# Fitting a nanobody to a hemerythrin-like protein

The site on the hemerythrin-like domain-containing protein from *Rubricoccus marinus* posed a problem of mixed chemistry. Its helices set methionines and alanines, which favor nonpolar neighbors, beside aspartates and a histidine, which need polar partners when water is displaced. Nearby loops added arginines, aromatic rings and exposed backbone. A binder had to accommodate all of these on one surface.

Target sequence: MRGGMGEDMDTIHALLADHQAIERRVVDRSDGVETWTESDDPEVAARIREHVRQMDARLEDGRPIRRWDPLFAEIFEHADAITMEIEDTERGVRVVETSNDPYVVRLIQQHAHRAVSEFVDRGMDRAHEPTPLPEGY

Starting binder, a 114-residue nanobody (VHH): DVQLQESGGGLVQAGGSLRLSCAASGSISSFLVTGWWRQAPGKEREFVARISISGIIYLADSVKGRFTISIDSAENTLALQMNRLKPEDTAVYYCFAEDDDLYWGQGTQVTVSS

Computed backbone of the complex, before any changes:
Amino acid sequence: MRGGMGEDMDTIHALLADHQAIERRVVDRSDGVETWTESDDPEVAARIREHVRQMDARLEDGRPIRRWDPLFAEIFEHADAITMEIEDTERGVRVVETSNDPYVVRLIQQHAHRAVSEFVDRGMDRAHEPTPLPEGY
Amino acid sequence: DVQLQESGGGLVQAGGSLRLSCAASGSISSFLVTGWWRQAPGKEREFVARISISGIIYLADSVKGRFTISIDSAENTLALQMNRLKPEDTAVYYCFAEDDDLYWGQGTQVTVSS
Repeated sequence: MRGGMGEDMDTIHALLADHQAIERRVVDRSDGVETWTESDDPEVAARIREHVRQMDARLEDGRPIRRWDPLFAEIFEHADAITMEIEDTERGVRVVETSNDPYVVRLIQQHAHRAVSEFVDRGMDRAHEPTPLPEGY
Repeated sequence: DVQLQESGGGLVQAGGSLRLSCAASGSISSFLVTGWWRQAPGKEREFVARISISGIIYLADSVKGRFTISIDSAENTLALQMNRLKPEDTAVYYCFAEDDDLYWGQGTQVTVSS
């Protein structure tokens, strides 16, 4: 828990501190979501790419982050049902997250809209607010 | 379960200083992140300061240059040194600690009179 989580948390918090330099676009899919997270600042762009790969590794390994957040806890309970495709862009990263389970699709979309987009919009002020599960979930 | 207890709050004149402390029932150095939030009457909680286990510090813009956050491993406490206090700093200050879970203290009142 300690060592590897510490580096991942440092990356997350650096992005939260620099949130005003981050641009984000989210497109819902019937089976998930497609997102672009980018920055004109090359150091922020590199950190975005690093962060996405850190989270992909945690999802693959079943190593949760943010367990106290109801949405994140539920996502990691269903980690094996989520497929993440990552492609670098010139300014950051494009990610496609999908699932064959329609309930997991709702978790994916909730995460993109009510967690990550809010982190980008509000930075550190959002960091310790929980994220609700999707309505009717 | 982890318990956090703040101390050091009180009434101070504008321009004065206070030092808040947060004691943990377990080792403070076992958390990945520790820090402070505050809530003024009728307002939402706002971030004040945090320090990671690797020593990386973030401060809210409103307190930069005035507040300093530190961990005292020997005393097993998290500290917030608050200098050049303003009436706008009046709030209940909450300590937090995070690992896989998130823990909050009960809060300590800081009142800055003009």

All structures and effects on binding were computed, not measured. Residues are numbered sequentially along each chain, without an antibody numbering scheme. Each trial introduced one mutation into the current lead, the best design up to that point, and was compared with it.

## Trial 1: L102G

The predicted affinity of the L102G variant came out far behind that of the starting design. Leu102, in the binder's CDR3 loop, had rested against the target's Trp68 and His128. With glycine, no reliable complex was predicted. Removing the side chain probably left those rings uncovered and loosened the loop.

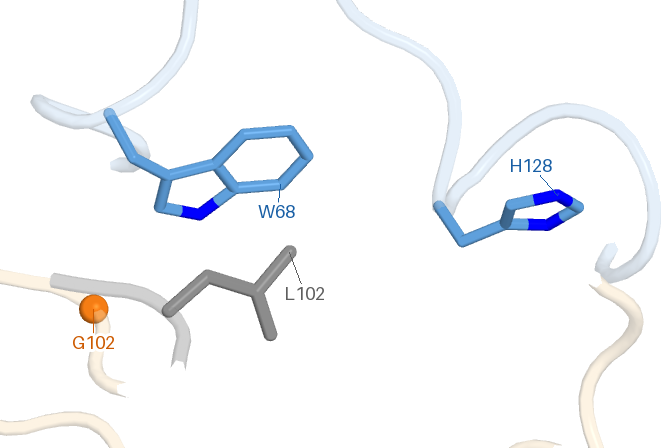
L102G beside target Trp68 and His128, with the old side chain in gray, the new residue in orange and target residues in blue. The close-ups each come from a single predicted structure, whose polar contacts are dashed; the text follows the consensus of the predictions, so the two can differ.

## Trial 2: I56N

Introduced into CDR2, I56N was a large setback for predicted binding. Ile56 had lain against the target's Asp10, and the variant could not be placed with confidence. Asparagine might look a natural partner for aspartate, but the branched hydrocarbon's fit apparently mattered more than a possible hydrogen bond.

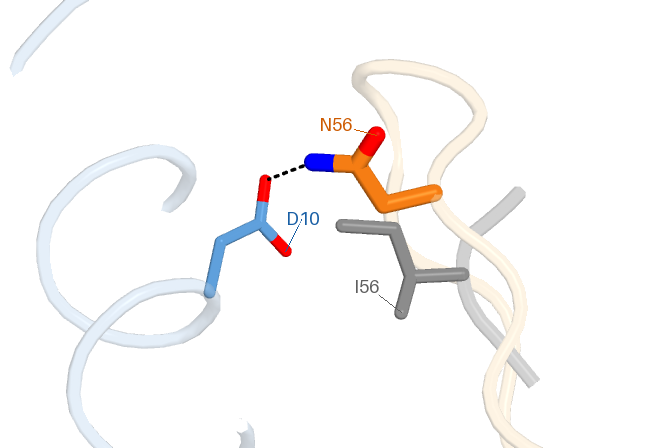
I56N with the target's Asp10.

## Trial 3: L102I

L102I was worth a look because it severely impaired modelled binding. Leucine's contacts with target Trp68 and His128 gave way to an uncertain arrangement of the two proteins. Isoleucine is equally large and similarly nonpolar but branches closer to the backbone, which suggested that this CDR3 position was sensitive to shape.

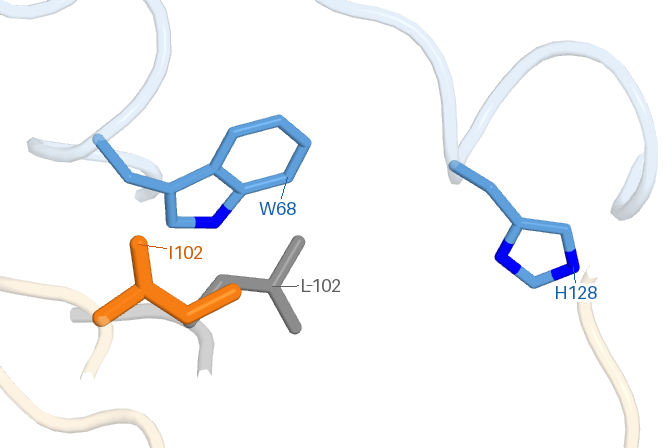
L102I with the target's Trp68 and His128.

## Trial 4: S54D

S54D gave what was predicted to be a far poorer binder than the current lead. Ser54 in CDR2 had formed a hydrogen bond with the target's Asp10, while the variant had no dependable binding geometry. Replacing a hydroxyl donor with a carboxylate plausibly turned that attraction into repulsion.

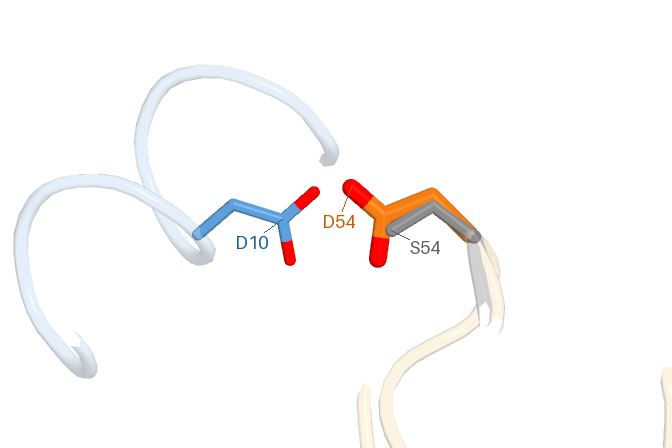
S54D, laid onto the earlier design's pose, with target Asp10.

## Trial 5: D100R

D100R seemed to diminish affinity in the predictions. Asp100 in CDR3 had leaned on the target's Arg67, with a hydrogen bond joining their backbones. The variant's contacts could not be assigned reliably, but placing one arginine beside another may have carried an electrostatic cost.

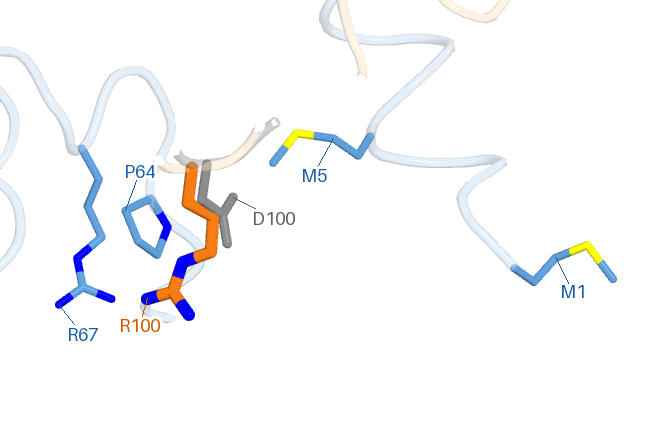
D100R with target Met1, Met5, Pro64 and Arg67.

## Trial 6: Y58E

Set against the current lead, Y58E fell far behind in computed affinity. Tyr58 in CDR2 had covered the target's His13, Ala14, Ala17 and Met124 and hydrogen-bonded to the Ala14 backbone. No convincing complex emerged with glutamate, whose charge and smaller surface probably suited this largely nonpolar patch poorly.

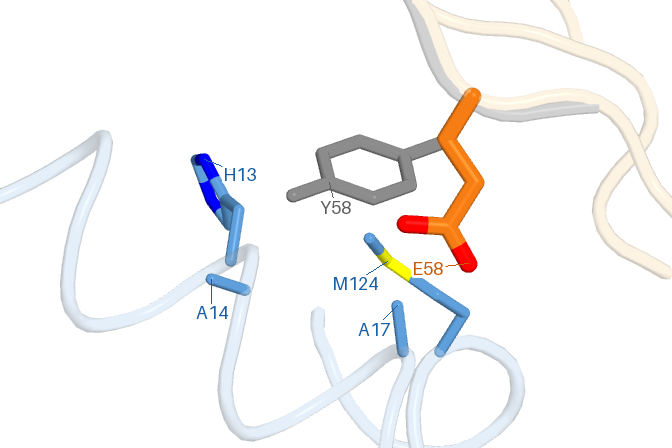
Y58E, superimposed on the earlier pose, with target His13, Ala14, Ala17 and Met124.

## Trial 7: S30I

In CDR1, S30I was a major setback for modelled binding. Ser30 had made no persistent contact with the target, yet the variant's placement became uncertain. The contacts did not explain this result, and the starting design remained the current lead.

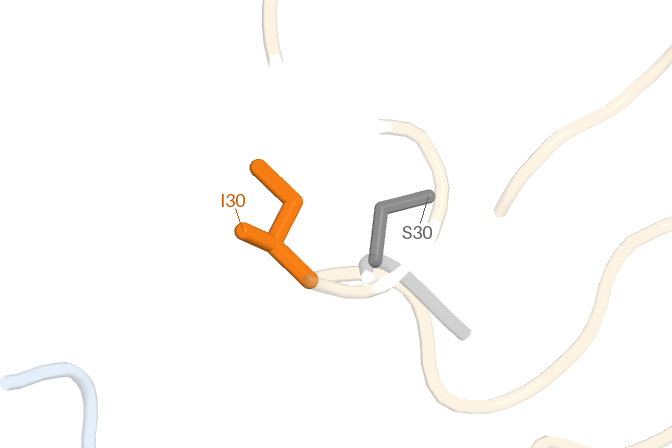
S30I, with no target residue close enough to be drawn.

## Trial 8: L32E

L32E merited attention because it improved predicted binding, and it became the current lead. Leu32 in CDR1 had touched the target's Met5. Glutamate kept that contact, reached Arg2 and hydrogen-bonded to the Gly6 backbone, while the binder's Val33 and Glu98 gained contact with target Met9. A side chain with a hydrocarbon stem and a polar tip may have suited this mixed surface better.

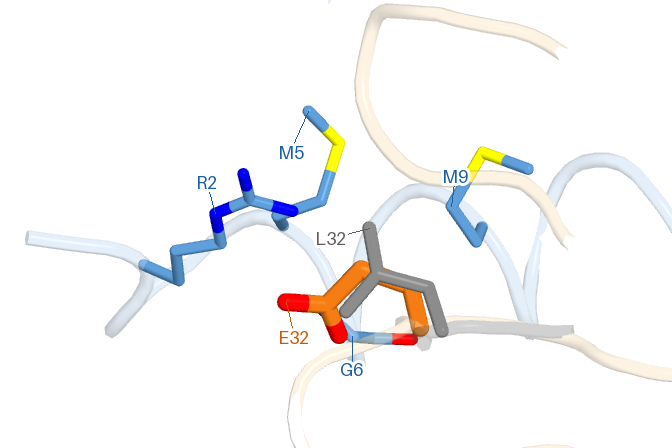
L32E with target Arg2, Met5, Gly6 and Met9.

## Trial 9: L102V

With L102V, the nanobody was expected to bind far more poorly than the new lead. No trustworthy complex was obtained, and valine was probably too short to reproduce leucine's fit against target Trp68 and His128. Together with glycine and isoleucine, it suggested that both reach and branching mattered here.

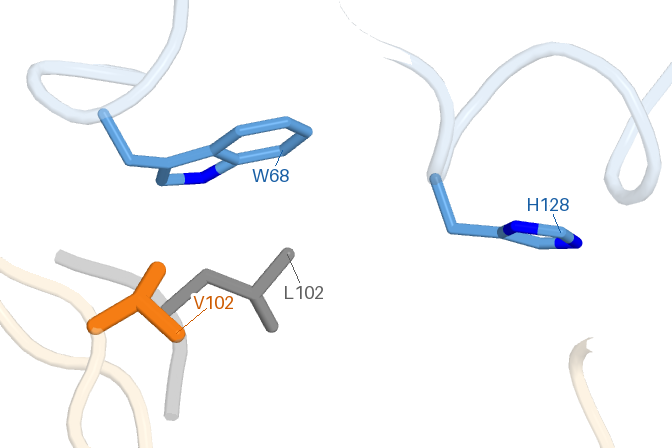
L102V with the target's Trp68 and His128.

## Trial 10: Y58S

Y58S appeared to reduce computed affinity sharply. In the current lead, Tyr58 still spanned target His13, Ala14, Ala17 and Met124, whereas the variant had no well-defined binding mode. Serine retained a hydroxyl but lacked the ring, pointing to aromatic surface as the likely contribution of tyrosine.

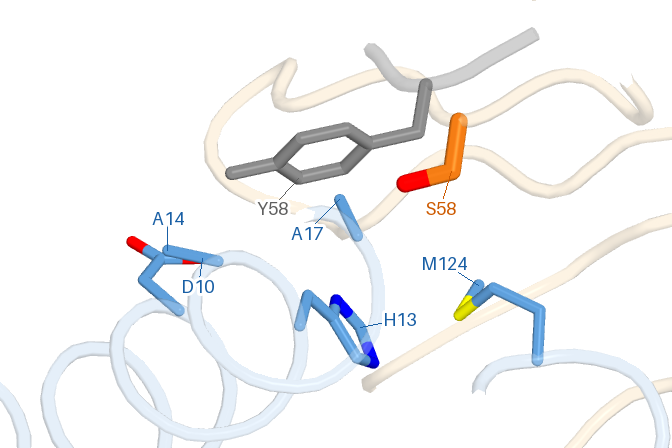
Y58S with target Asp10, His13, Ala14, Ala17 and Met124.

## Trial 11: S52D

The modelled affinity of S52D came out far below that of the current lead. Ser52 in CDR2 had hydrogen-bonded to the target's Asp10, and the variant could not be positioned reliably. As with S54D, bringing two carboxylates together was a likely cause.

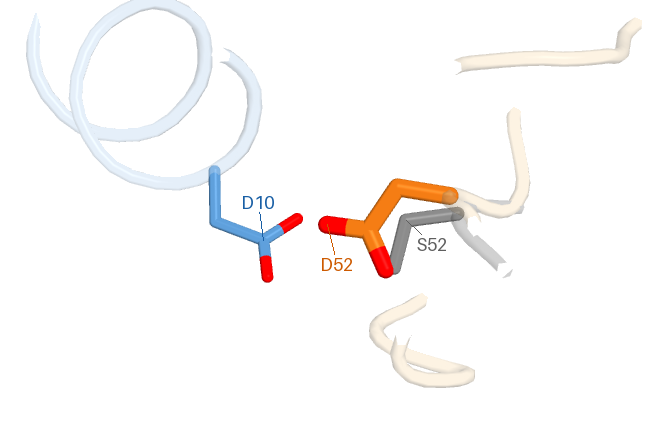
S52D, laid onto the earlier design's pose, with target Asp10.

## Trial 12: F96H

Introduced into CDR3, F96H was a setback for predicted binding. Phe96 had pressed against the target's His128, but histidine found no lasting partner. The binder's Glu98 lost its contact with Met9 and its hydrogen bond to His128, and Asp100 lost its backbone bond to Arg67. A new backbone hydrogen bond from binder Phe47 to target Asp125 apparently did not compensate.

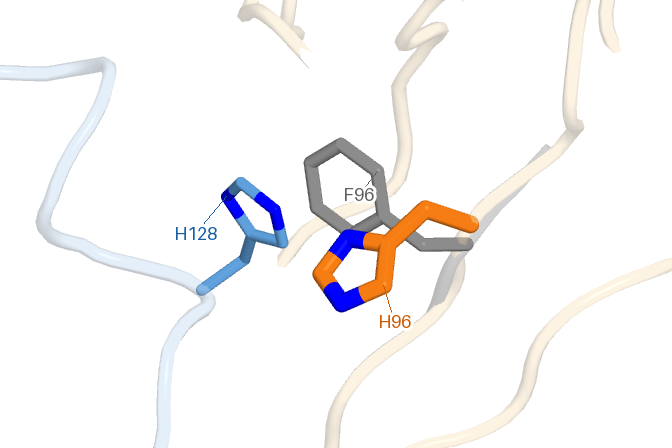
F96H with the target's His128.

## Trial 13: Y58R

Y58R was instructive because it greatly weakened computed binding. Tyrosine's coverage of target His13, Ala14, Ala17 and Met124 was replaced by an unresolved interface. Arginine offered length but, like glutamate and serine, no aromatic ring, which was probably their shared shortcoming.

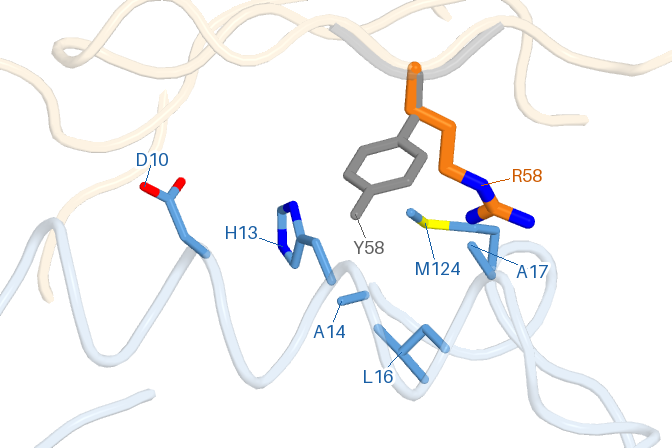
Y58R, superimposed on the earlier pose, with target Asp10, His13, Ala14, Leu16, Ala17 and Met124.

## Trial 14: D100N

D100N yielded a better predicted binder and was carried forward with L32E. In the current lead, Asp100 had formed a salt bridge with target Arg67 alongside its packing and backbone bond. Asparagine gave up the salt bridge but kept the rest. It also touched target Met5 and Ile65, hydrogen-bonded to the backbone of Pro64 and Arg66, and paired its own backbone with that of Trp68.

An amide can donate hydrogen bonds to backbone carbonyls, as a carboxylate cannot, which probably explained the gain. The binder's Glu44 also no longer sat near the like-charged target Glu129.

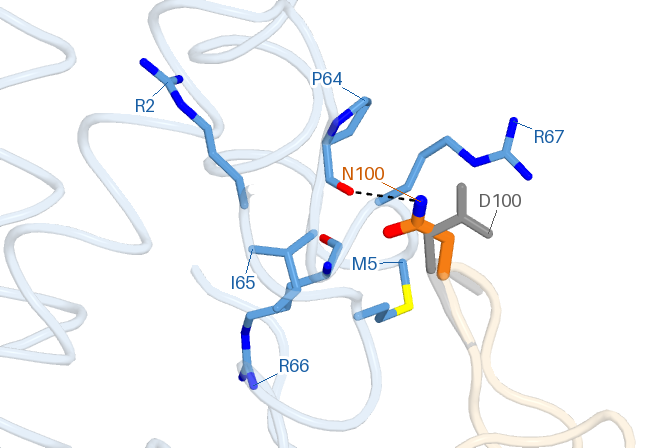
D100N with target Arg2, Met5, Pro64, Ile65, Arg66 and Arg67.

## Trial 15: R50Q

R50Q seemed to enhance modelled affinity greatly, and it joined L32E and D100N in the current lead. Arg50 in CDR2 had contacted target His13 and Met124, hydrogen-bonding to the histidine. Glutamine kept that bond and the Met124 contact but no longer packed against His13, and binder Ser52 lost its bond to target Asp10.

The contacts alone did not explain so large a gain. Possibly a smaller, neutral side chain was less costly to bury.

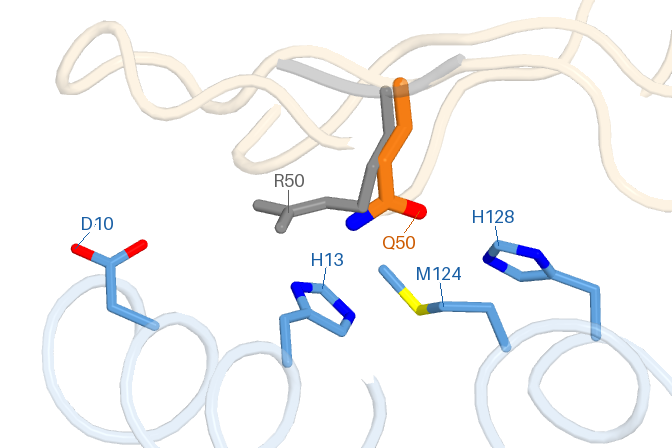
R50Q with target Asp10, His13, Met124 and His128.

## Trial 16: E32Q

In predicted affinity, E32Q came out about even with the current lead and was not kept. By this stage, binder Glu32 lay against target Met5 and Met9. Glutamine preserved both contacts and added packing and a backbone hydrogen bond at target Gly6, without evident benefit. The earlier gain from L32E therefore probably did not depend on negative charge.

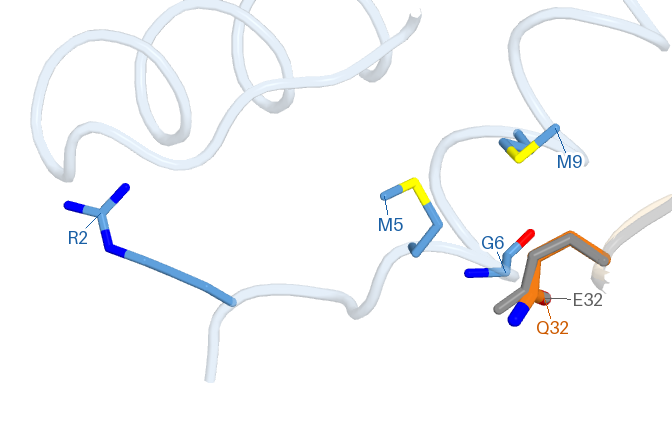
E32Q with target Arg2, Met5, Gly6 and Met9.

## Trial 17: F96K

F96K was a roughly neutral change for computed binding, so Phe96 stayed. Lysine made no sustained target contact. The target's His128 lost its packing with binder residues 96 and 102 and its hydrogen bonds with Trp37 and Glu98. Elsewhere, binder Glu44 gained a salt bridge to target Arg122 but also approached Glu129.

That bridge may have offset the losses. Still, the contacts did not clearly explain why lysine was tolerated when histidine, tested in an earlier lead, was not.

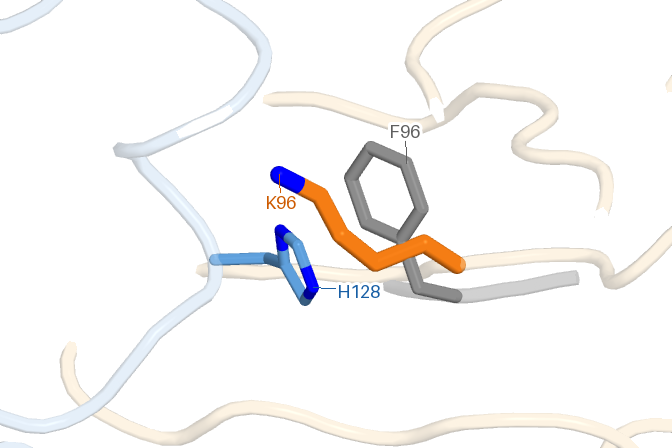
F96K with the target's His128.

## Trial 18: N100R

N100R deserved a look because it strongly impaired predicted binding, leaving the current lead unchanged. Arginine still touched target Met5 and Arg67 and kept the backbone pairing with Arg67. However, it lost the Ile65 contact and asparagine's other hydrogen bonds to the backbone of Pro64, Arg66, Arg67 and Trp68. Its positive charge also lay close to Arg67, supporting the repulsion inferred for D100R.

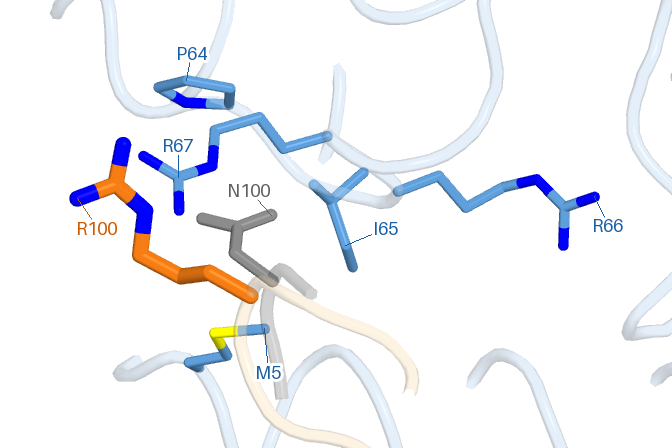
N100R with target Met5, Pro64, Ile65, Arg66 and Arg67.

## The design with L32E, R50Q and D100N

The best design overall combined L32E, R50Q and D100N. It was predicted to bind far better than the starting nanobody, and its interface was modelled with confidence.

Final sequence: DVQLQESGGGLVQAGGSLRLSCAASGSISSFEVTGWWRQAPGKEREFVAQISISGIIYLADSVKGRFTISIDSAENTLALQMNRLKPEDTAVYYCFAEDNDLYWGQGTQVTVSS

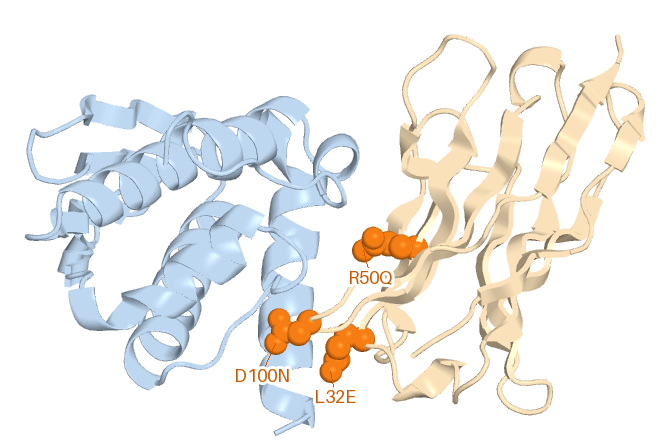
The whole final complex, with the target in pale blue, the binder in pale orange and side chains that differ from the start as orange spheres.

## What this target wants from a binder

The predictions favored keeping closely fitted packing groups on the binder: Tyr58 over the target's His13, Ala17 and Met124, Leu102 against Trp68 and His128, and Ile56 beside Asp10. Every replacement tried at these positions was costly. The binder's Trp37, Phe96, Glu98 and Trp104 also surrounded target His128, although only Phe96 was varied, with mixed results.

At polar contacts, the predictions favored neutral hydrogen-bonding side chains: Asn100 along the target backbone from Pro64 to Trp68, Gln50 at His13, and serines at positions 52 and 54 near Asp10. Binder position 32 did about equally well with glutamate or glutamine against target Met5 and Met9.

The predictions argued against aspartate near the target's Asp10, arginine facing its Arg67, loss of the ring at binder position 58, and shorter or differently branched side chains at position 102. They also disfavored isoleucine at binder position 30, even though the original serine had no steady contact with the target.